Scientist: A tyrosine follows the cysteine and proline of the active-site motif in our target, a bacterial glutaredoxin, and an antibody Fv is modelled against that patch.

The target is: MSQPEITIYSTLVCPYCVAAKNFLKSKNLEWKEIRIDLDPAEREKMMARAKRTSVPQIFVGDVHVGGYDDMMALHREGKFEPLLAGSKE

The starting Fv is: VH: EVQLVQSGAEVKKPGSSVKVSCKASGYTFTYYAIHWVRQAPGQGLEWIGEIDPNDAYTKYNQKFKDRATLTVDKSTSTAYMELSSLRSEDTAVYYCARFPGYYGPEEPDVWGQGTLVTVSS VL: DIQMTQSPSSVSASVGDRVTITCKASQSIIGVLAWYQQKPGKSPKLLIYKAGGLQSGVPSRFSDSGSGTDFTLTISSLQPEDFATYFCQQEGERTYTFGGGTKVEIK

Modelled complex:
Amino acid sequence: MSQPEITIYSTLVCPYCVAAKNFLKSKNLEWKEIRIDLDPAEREKMMARAKRTSVPQIFVGDVHVGGYDDMMALHREGKFEPLLAGSKE
Amino acid sequence: EVQLVQSGAEVKKPGSSVKVSCKASGYTFTYYAIHWVRQAPGQGLEWIGEIDPNDAYTKYNQKFKDRATLTVDKSTSTAYMELSSLRSEDTAVYYCARFPGYYGPEEPDVWGQGTLVTVSS
Amino acid sequence: DIQMTQSPSSVSASVGDRVTITCKASQSIIGVLAWYQQKPGKSPKLLIYKAGGLQSGVPSRFSDSGSGTDFTLTISSLQPEDFATYFCQQEGERTYTFGGGTKVEIK
Repeated sequence: MSQPEITIYSTLVCPYCVAAKNFLKSKNLEWKEIRIDLDPAEREKMMARAKRTSVPQIFVGDVHVGGYDDMMALHREGKFEPLLAGSKE
Repeated sequence: EVQLVQSGAEVKKPGSSVKVSCKASGYTFTYYAIHWVRQAPGQGLEWIGEIDPNDAYTKYNQKFKDRATLTVDKSTSTAYMELSSLRSEDTAVYYCARFPGYYGPEEPDVWGQGTLVTVSS
Repeated sequence: DIQMTQSPSSVSASVGDRVTITCKASQSIIGVLAWYQQKPGKSPKLLIYKAGGLQSGVPSRFSDSGSGTDFTLTISSLQPEDFATYFCQQEGERTYTFGGGTKVEIK
């Protein structure tokens, strides 16, 4: 059983992006990082997909989690872990 | 050049509302949030809130949540701040601003020129 | 929300003096701690966005330090044009908070 792909839109200088990655690392989770400061097309895709201009923007599969604070709120409510269990069991 | 140009000074009575405009030019309006900050005479800066012009998503300082309304008009690249139920302590210069965000330290902050709102009976 | 306590509220100093301004957060911060300068009658102007990140055109006599809850702005040799009020700003993901400000008076 594999985890859904976790995507983080980020920039080089982004403390909340670092905090988000550190949280995922502490849970032994992997992620795909998309640097919007390196690619204007990816910035446009993030804005269309997330409907936000800011980083981080976090996705679990196609589910928009939001930023770091949104992810931590889901975690505190026990709602983040069910997103990871989207695979067949 | 990147500019934020605000509407002119307002004199208001207690209990009324004020709506300040902030017209952006020189950059892609939907790429950056607009912040609103006020400064009472002789006092410090107070953050009111932020609007993401992409979908008008707002964040408010809890102090203003019930009285402030931030909106945007993407077709005119203009942000608005409305403050209701005005009191004398709302007398301040109101600024709109574009903060640099996380895209790099070389991006400048941009501030409007400020709008004085005077609330007196 | 995080509170930022800035001190001193004012300082009188001479040209050439070293001036140190502090901001203390009510809890450890994750986001950017920035420093702004505001001259009378003018909009604020960003000096330092991230620790060590001077904005373009800002003289090297301005520097910052700190992490966690305790942050400082230092003007190593005060110049006449540095007469202004200085603010720290904490950037949260959901909210922004300014310190109360420090008025630097040149005497």

Colleague: All structures and binding effects here are predictions and may be mistaken. Numbering runs sequentially along each chain. I call binder residues heavy-chain or light-chain; the others, like that Tyr16, are the target's.

Scientist: Would ordering light-chain R94N/Y96R give me a better binder?

Colleague: Yes, a better one is predicted, and both edits carry forward. In CDR-L3, light-chain Arg94 forms salt bridges with Asp69 and Asp70, whereas asparagine hydrogen-bonds to Asp69. Light-chain position 96 has no stable contact either way. The contacts don't explain the gain, and neither edit can take sole credit.

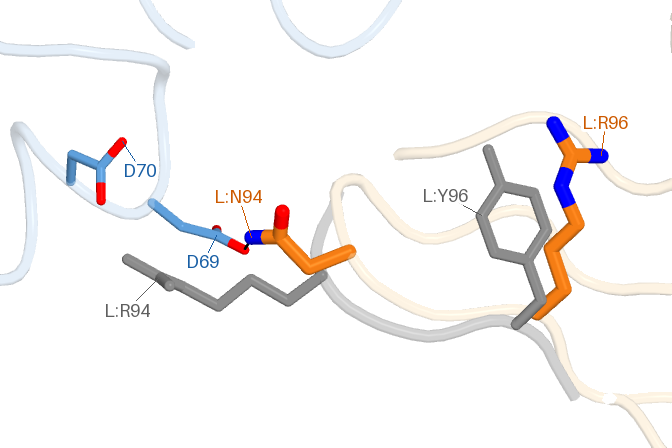
Light-chain R94N/Y96R with Asp69 and Asp70, showing old side chains in gray, new ones in orange and target residues in blue. Here and below, any dashes link polar atoms that lie close in one sampled model; the discussion ignores those that don't recur across predictions.

Scientist: Would heavy-chain D55E with light-chain E91Q/N94R hurt the grip?

Colleague: Yes, it is expected to weaken binding. In CDR-H2, heavy-chain Glu55 still rests against Lys51 but lacks aspartate's salt bridge to Arg52, perhaps because it is too long. Light-chain position 91 only grazes Tyr16 either way, and the restored light-chain Arg94 touches Asp69 without recovering its salt bridges.

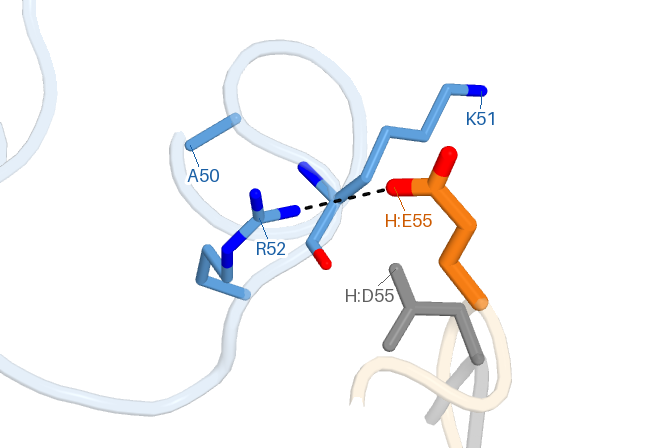
Heavy-chain D55E with target Lys51 and Arg52.

Scientist: Does heavy-chain T30F/D55S with light-chain G92A hold on as well as the best design so far?

Colleague: No, its predicted hold is far weaker. Heavy-chain Ser55 trades the Arg52 salt bridge for a hydrogen bond to Lys51's backbone. The other edited residues stay peripheral, yet light-chain Val32 leaves Pro15 and light-chain Glu93 loses its backbone hydrogen bond to Tyr16, suggesting a wider disturbance.

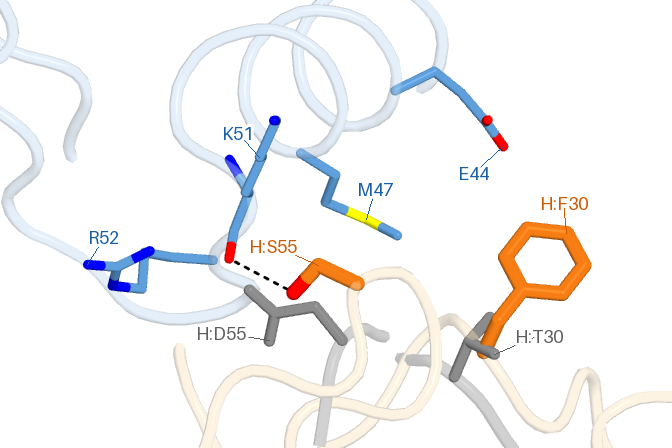
Heavy-chain T30F/D55S with target Met47, Lys51 and Arg52.

Scientist: What is the expected outcome of light-chain I30L?

Colleague: Probably diminished binding. This CDR-L1 isoleucine lies against Pro15, Tyr16 and Tyr68, while leucine keeps only Tyr16. Light-chain Glu93's backbone bond to Tyr16 also goes. Branching close to the backbone seems to suit this nonpolar surface.

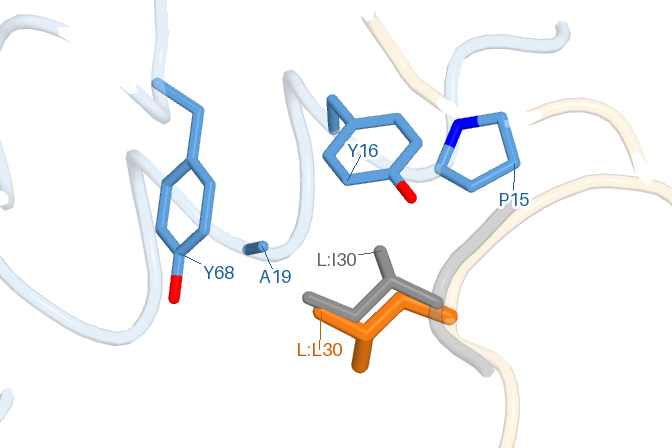
Light-chain I30L with target Pro15, Tyr16 and Tyr68.

Scientist: Is heavy-chain Y31D with light-chain N94S a gain or a loss?

Colleague: A loss, by the prediction. In CDR-H1, heavy-chain Asp31 gains a salt bridge to Arg43 but gives up tyrosine's hydrogen bond to Glu44, whose negative charge may disfavor it. Light-chain Ser94 keeps the Asp69 hydrogen bond, though either edit could be responsible.

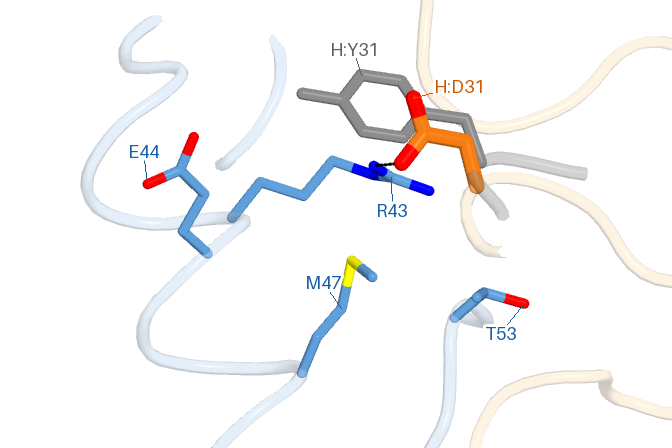
Heavy-chain Y31D with target Arg43 and Glu44.

Scientist: Assess whether heavy-chain F99L is likely to gain or lose affinity.

Colleague: It is predicted to gain, so the edit stays. Neither residue at this CDR-H3 position steadily contacts the target. However, heavy-chain Tyr102 moves from Ile36 and Arg43 to Pro15 and Tyr16, adding a backbone-to-backbone hydrogen bond with Val55. The smaller leucine may let the loop settle differently.

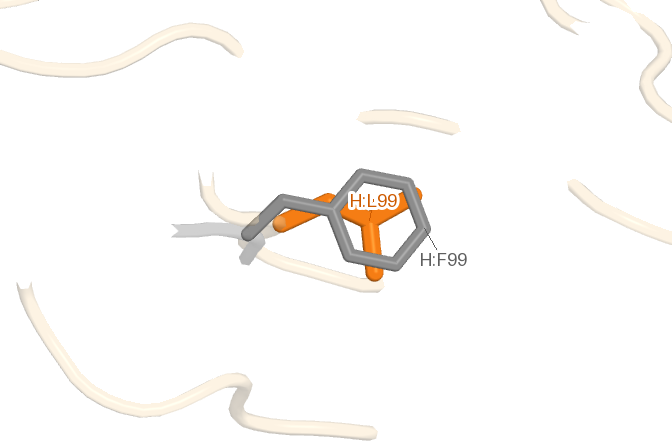
Heavy-chain F99L, with no target residue near enough to draw.

Scientist: Would heavy-chain Y31F/D55Y with light-chain I30L give me a better binder than I have now?

Colleague: No, a worse one is predicted. Heavy-chain Phe31 keeps its backbone bond to Arg43 but loses the Glu44 hydrogen bond and tyrosine's packing along that helix. Heavy-chain Tyr55 cannot form the Arg52 salt bridge, and light-chain Leu30, already unfavorable alone, again loses Pro15.

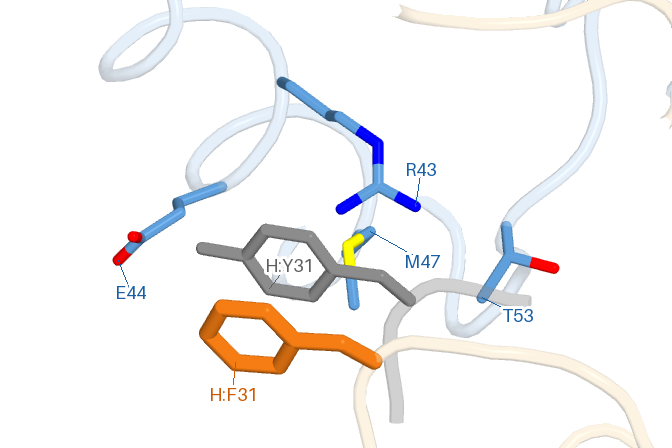
Heavy-chain Y31F with target Arg43, Glu44 and Met47.

Scientist: Would heavy-chain Y31S weaken the grip?

Colleague: No, predicted binding holds steady, and the best design so far keeps tyrosine. Serine retains the backbone bond to Arg43 while shedding the side-chain contacts with Arg43, Glu44 and Met47. Those appear dispensable, so their loss alone is a poor explanation for the earlier setbacks.

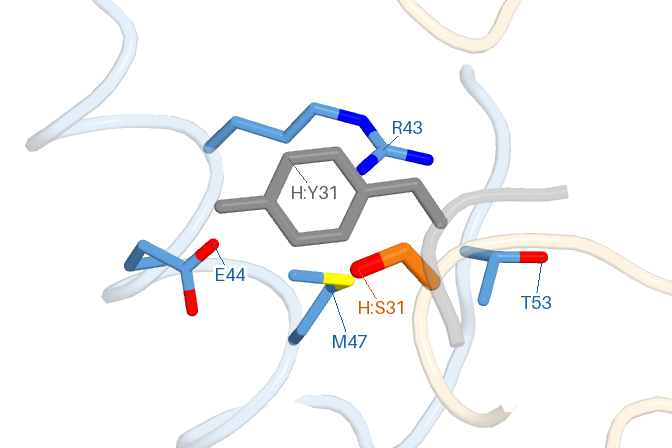
Heavy-chain Y31S with target Arg43, Glu44 and Met47.

Scientist: Does light-chain G31W/K50F still hold the target as well?

Colleague: No, it is predicted to hold far less well. Beforehand, light-chain Gly31 skims Pro15 and Tyr16, and light-chain Lys50 in CDR-L2 leans on Val13. The variant cannot be placed reliably, so crowding by the two rings is only a guess.

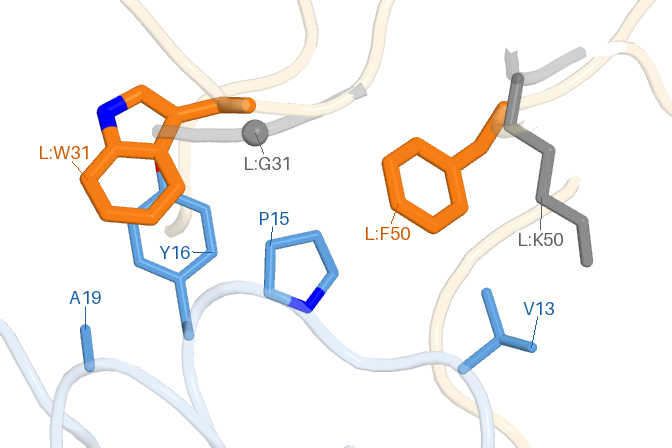
Light-chain G31W/K50F with target Val13, Pro15 and Tyr16.

Scientist: What should I expect from heavy-chain D52L/Y103I?

Colleague: Greatly diminished binding, as modelled. Heavy-chain Asp52 in CDR-H2 hydrogen-bonds to both the side chain and backbone of Thr53, which leucine's side chain cannot do. Heavy-chain Ile103 keeps Thr53 and Ser54 and adds Val55, but loses a backbone bond to Arg43. I suspect the missing aspartate, though no design isolates it.

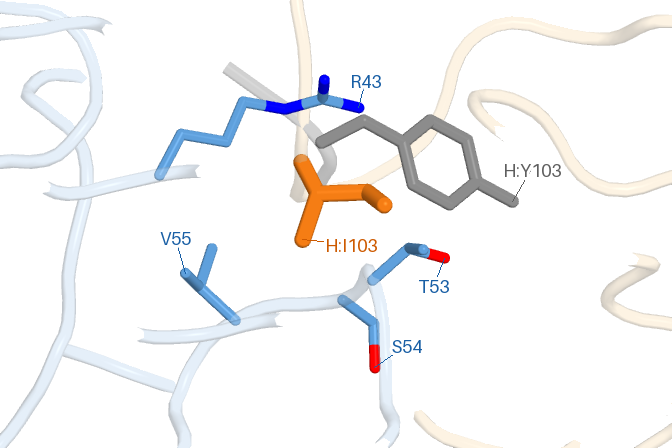
Heavy-chain Y103I with target Arg43, Thr53, Ser54 and Val55.

Scientist: In your view, is heavy-chain E106D/P108E with light-chain Q55Y a gain or a loss?

Colleague: A predicted gain, and all three join the best design so far. None of these CDR-H3 and CDR-L2 positions steadily touches the target, before or after. Heavy-chain Asn54 gains a hydrogen bond to Lys51's backbone, while heavy-chain Tyr31 and Tyr102 lose their backbone bonds. The benefit is presumably indirect; the contacts leave it unexplained.

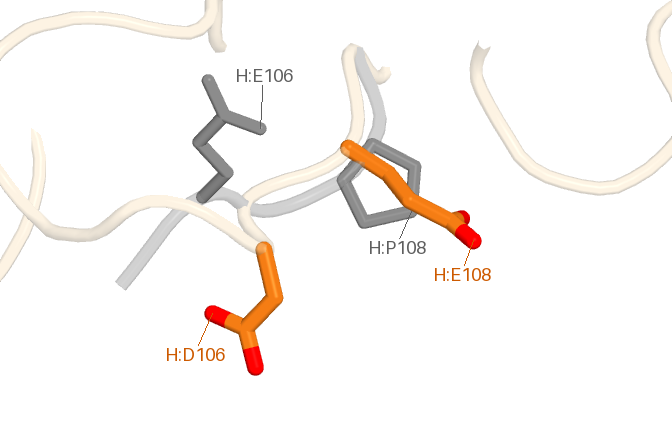
Heavy-chain E106D/P108E, with no target residue near enough to draw.

Scientist: Is heavy-chain Y31W/Y103F likely to gain or lose affinity?

Colleague: Likely neither; computed affinity holds, and the edits are not kept. Heavy-chain Trp31 covers the same helix residues, exchanging the Glu44 hydrogen bond for a backbone bond to Arg43. Heavy-chain Phe103 meets Ile36 and Arg43 instead of Thr53. These trades may balance.

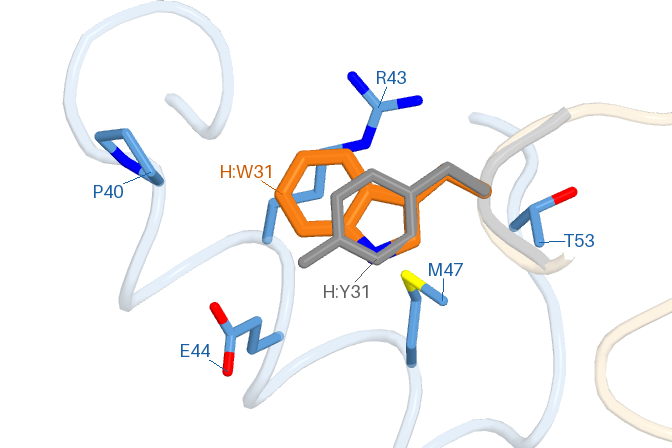
Heavy-chain Y31W with target Arg43, Glu44 and Met47.

Scientist: Would ordering heavy-chain G104Y get me a better binder?

Colleague: No, the prediction is a worse one. The glycine only brushes Thr11, whereas tyrosine lies against Arg43 and hydrogen-bonds to it. Meanwhile, heavy-chain Asn54 loses its bond to Lys51. CDR-H3 may need glycine's flexibility or small size more than the added contact.

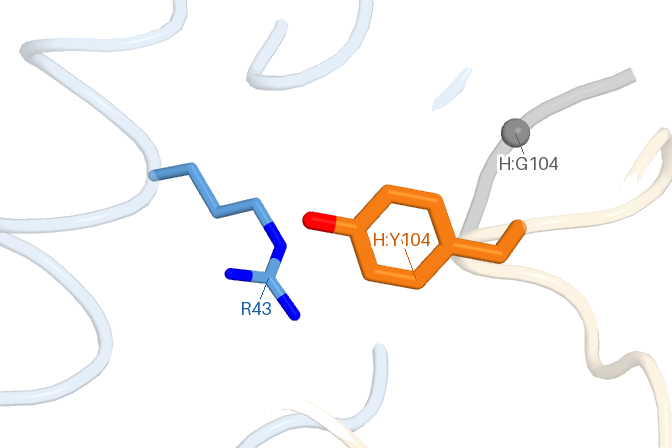
Heavy-chain G104Y with target Arg43.

Scientist: Would light-chain T95S hurt the grip?

Colleague: No, binding is expected to hold steady, and threonine stays. Neither side chain makes a lasting target contact from CDR-L3. Heavy-chain Tyr31 and Tyr102 regain their backbone bonds without evident benefit, suggesting those bonds are not decisive.

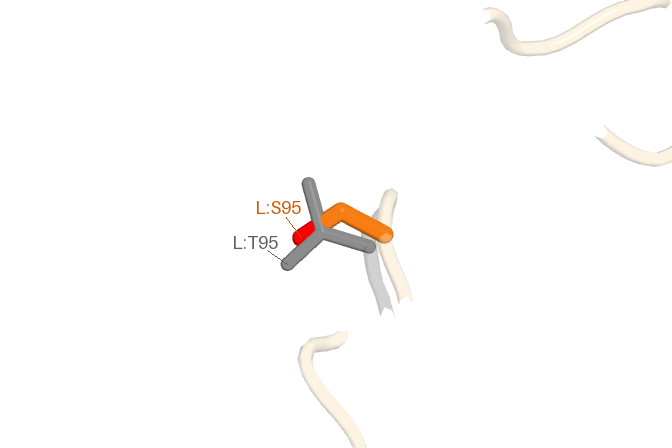
Light-chain T95S, with no target residue near enough to draw.

Scientist: Does heavy-chain Y102M with light-chain E93A hold on as well as before?

Colleague: No, its modelled hold is much poorer, with no trustworthy placement. Heavy-chain Tyr102 normally covers Cys14, Pro15 and Tyr16, while light-chain Glu93 hydrogen-bonds to the backbones of Tyr68 and Asp69. Methionine lacks the ring and alanine the carboxylate; either loss could matter.

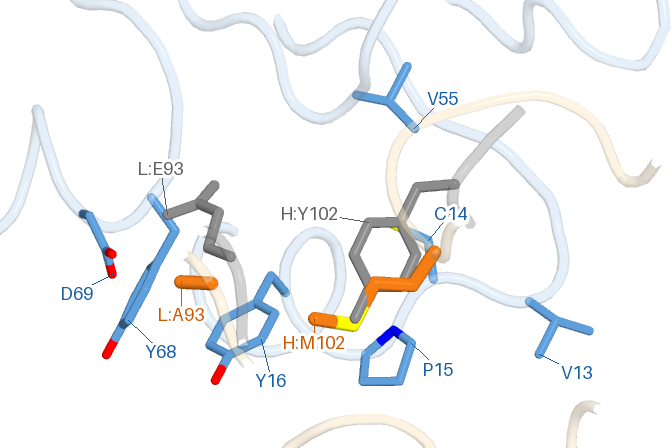
Heavy-chain Y102M and light-chain E93A with target Cys14, Pro15, Tyr16, Tyr68 and Asp69.

Scientist: What is the expected outcome of heavy-chain Y103W with light-chain E93W?

Colleague: Sharply diminished binding is predicted, and the new contacts are too uncertain to read. Heavy-chain Tyr103 sits against Thr53, where tryptophan may be too large. Light-chain Trp93 cannot accept hydrogen bonds as glutamate does. Losing that glutamate is common to this design and the previous one, which is suggestive but not proof.

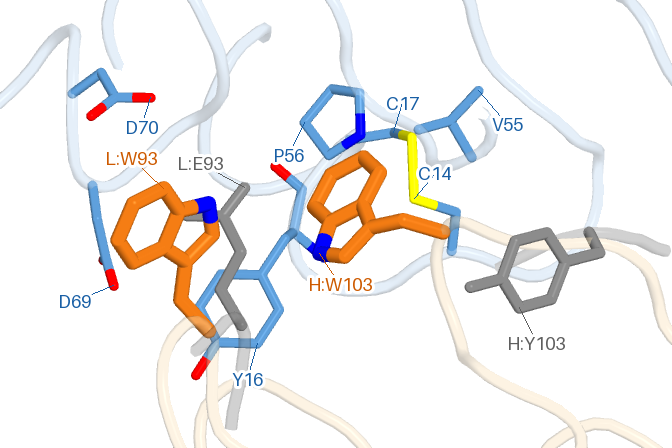
Heavy-chain Y103W and light-chain E93W, laid onto the earlier design's pose, with target Tyr16, Val55 and Asp69.

Scientist: Is heavy-chain P105T with light-chain A51S/G92V a gain or a loss?

Colleague: Seemingly a large loss, with no dependable binding arrangement predicted. Heavy-chain Pro105 has no stable contact, light-chain Ala51 meets Val13, and light-chain Gly92 grazes Tyr16. Replacing proline and glycine could reshape both CDR3 loops, but the effects cannot be separated.

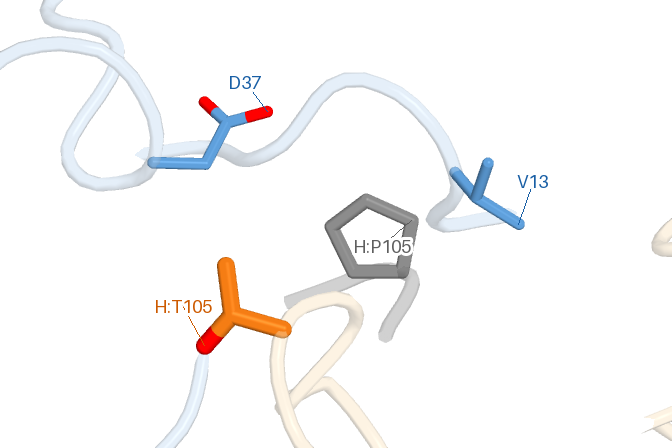
Heavy-chain P105T, laid onto the earlier design's pose, with target Val13 and Asp37.

Scientist: Which design is best overall?

Colleague: The one carrying heavy-chain F99L/E106D/P108E and light-chain Q55Y/R94N/Y96R. It is predicted to bind far better than the start, with a confidently modelled interface.

Its sequence is: VH: EVQLVQSGAEVKKPGSSVKVSCKASGYTFTYYAIHWVRQAPGQGLEWIGEIDPNDAYTKYNQKFKDRATLTVDKSTSTAYMELSSLRSEDTAVYYCARLPGYYGPDEEDVWGQGTLVTVSS VL: DIQMTQSPSSVSASVGDRVTITCKASQSIIGVLAWYQQKPGKSPKLLIYKAGGLYSGVPSRFSDSGSGTDFTLTISSLQPEDFATYFCQQEGENTRTFGGGTKVEIK

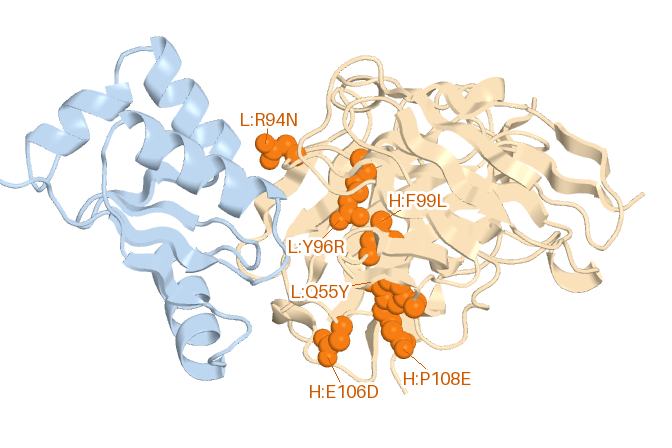
The final complex, with the target pale blue, the binder pale orange and side chains that differ from the start as orange spheres.

Scientist: What does this target want from a binder?

Colleague: The predictions favor closely fitted nonpolar surfaces around Pro15 and Tyr16: an aromatic ring at heavy-chain position 102 and isoleucine rather than leucine at light-chain position 30. Nearby, they favor light-chain Glu93 bonding to the backbones of Tyr68 and Asp69, with light-chain Asn94 beside it. The Lys51 to Thr53 loop suits short polar side chains, namely heavy-chain Asp52, Asn54 and Asp55, although much of this rests on combined edits. Heavy-chain position 31 is more forgiving.

They disfavor removing those acidic groups or enlarging the glycines at heavy-chain position 104 and, less certainly, light-chain positions 31 and 92. The predicted gains come from designs that keep the core contacts and mostly edit supporting positions, with heavy-chain Leu99 the clearest case.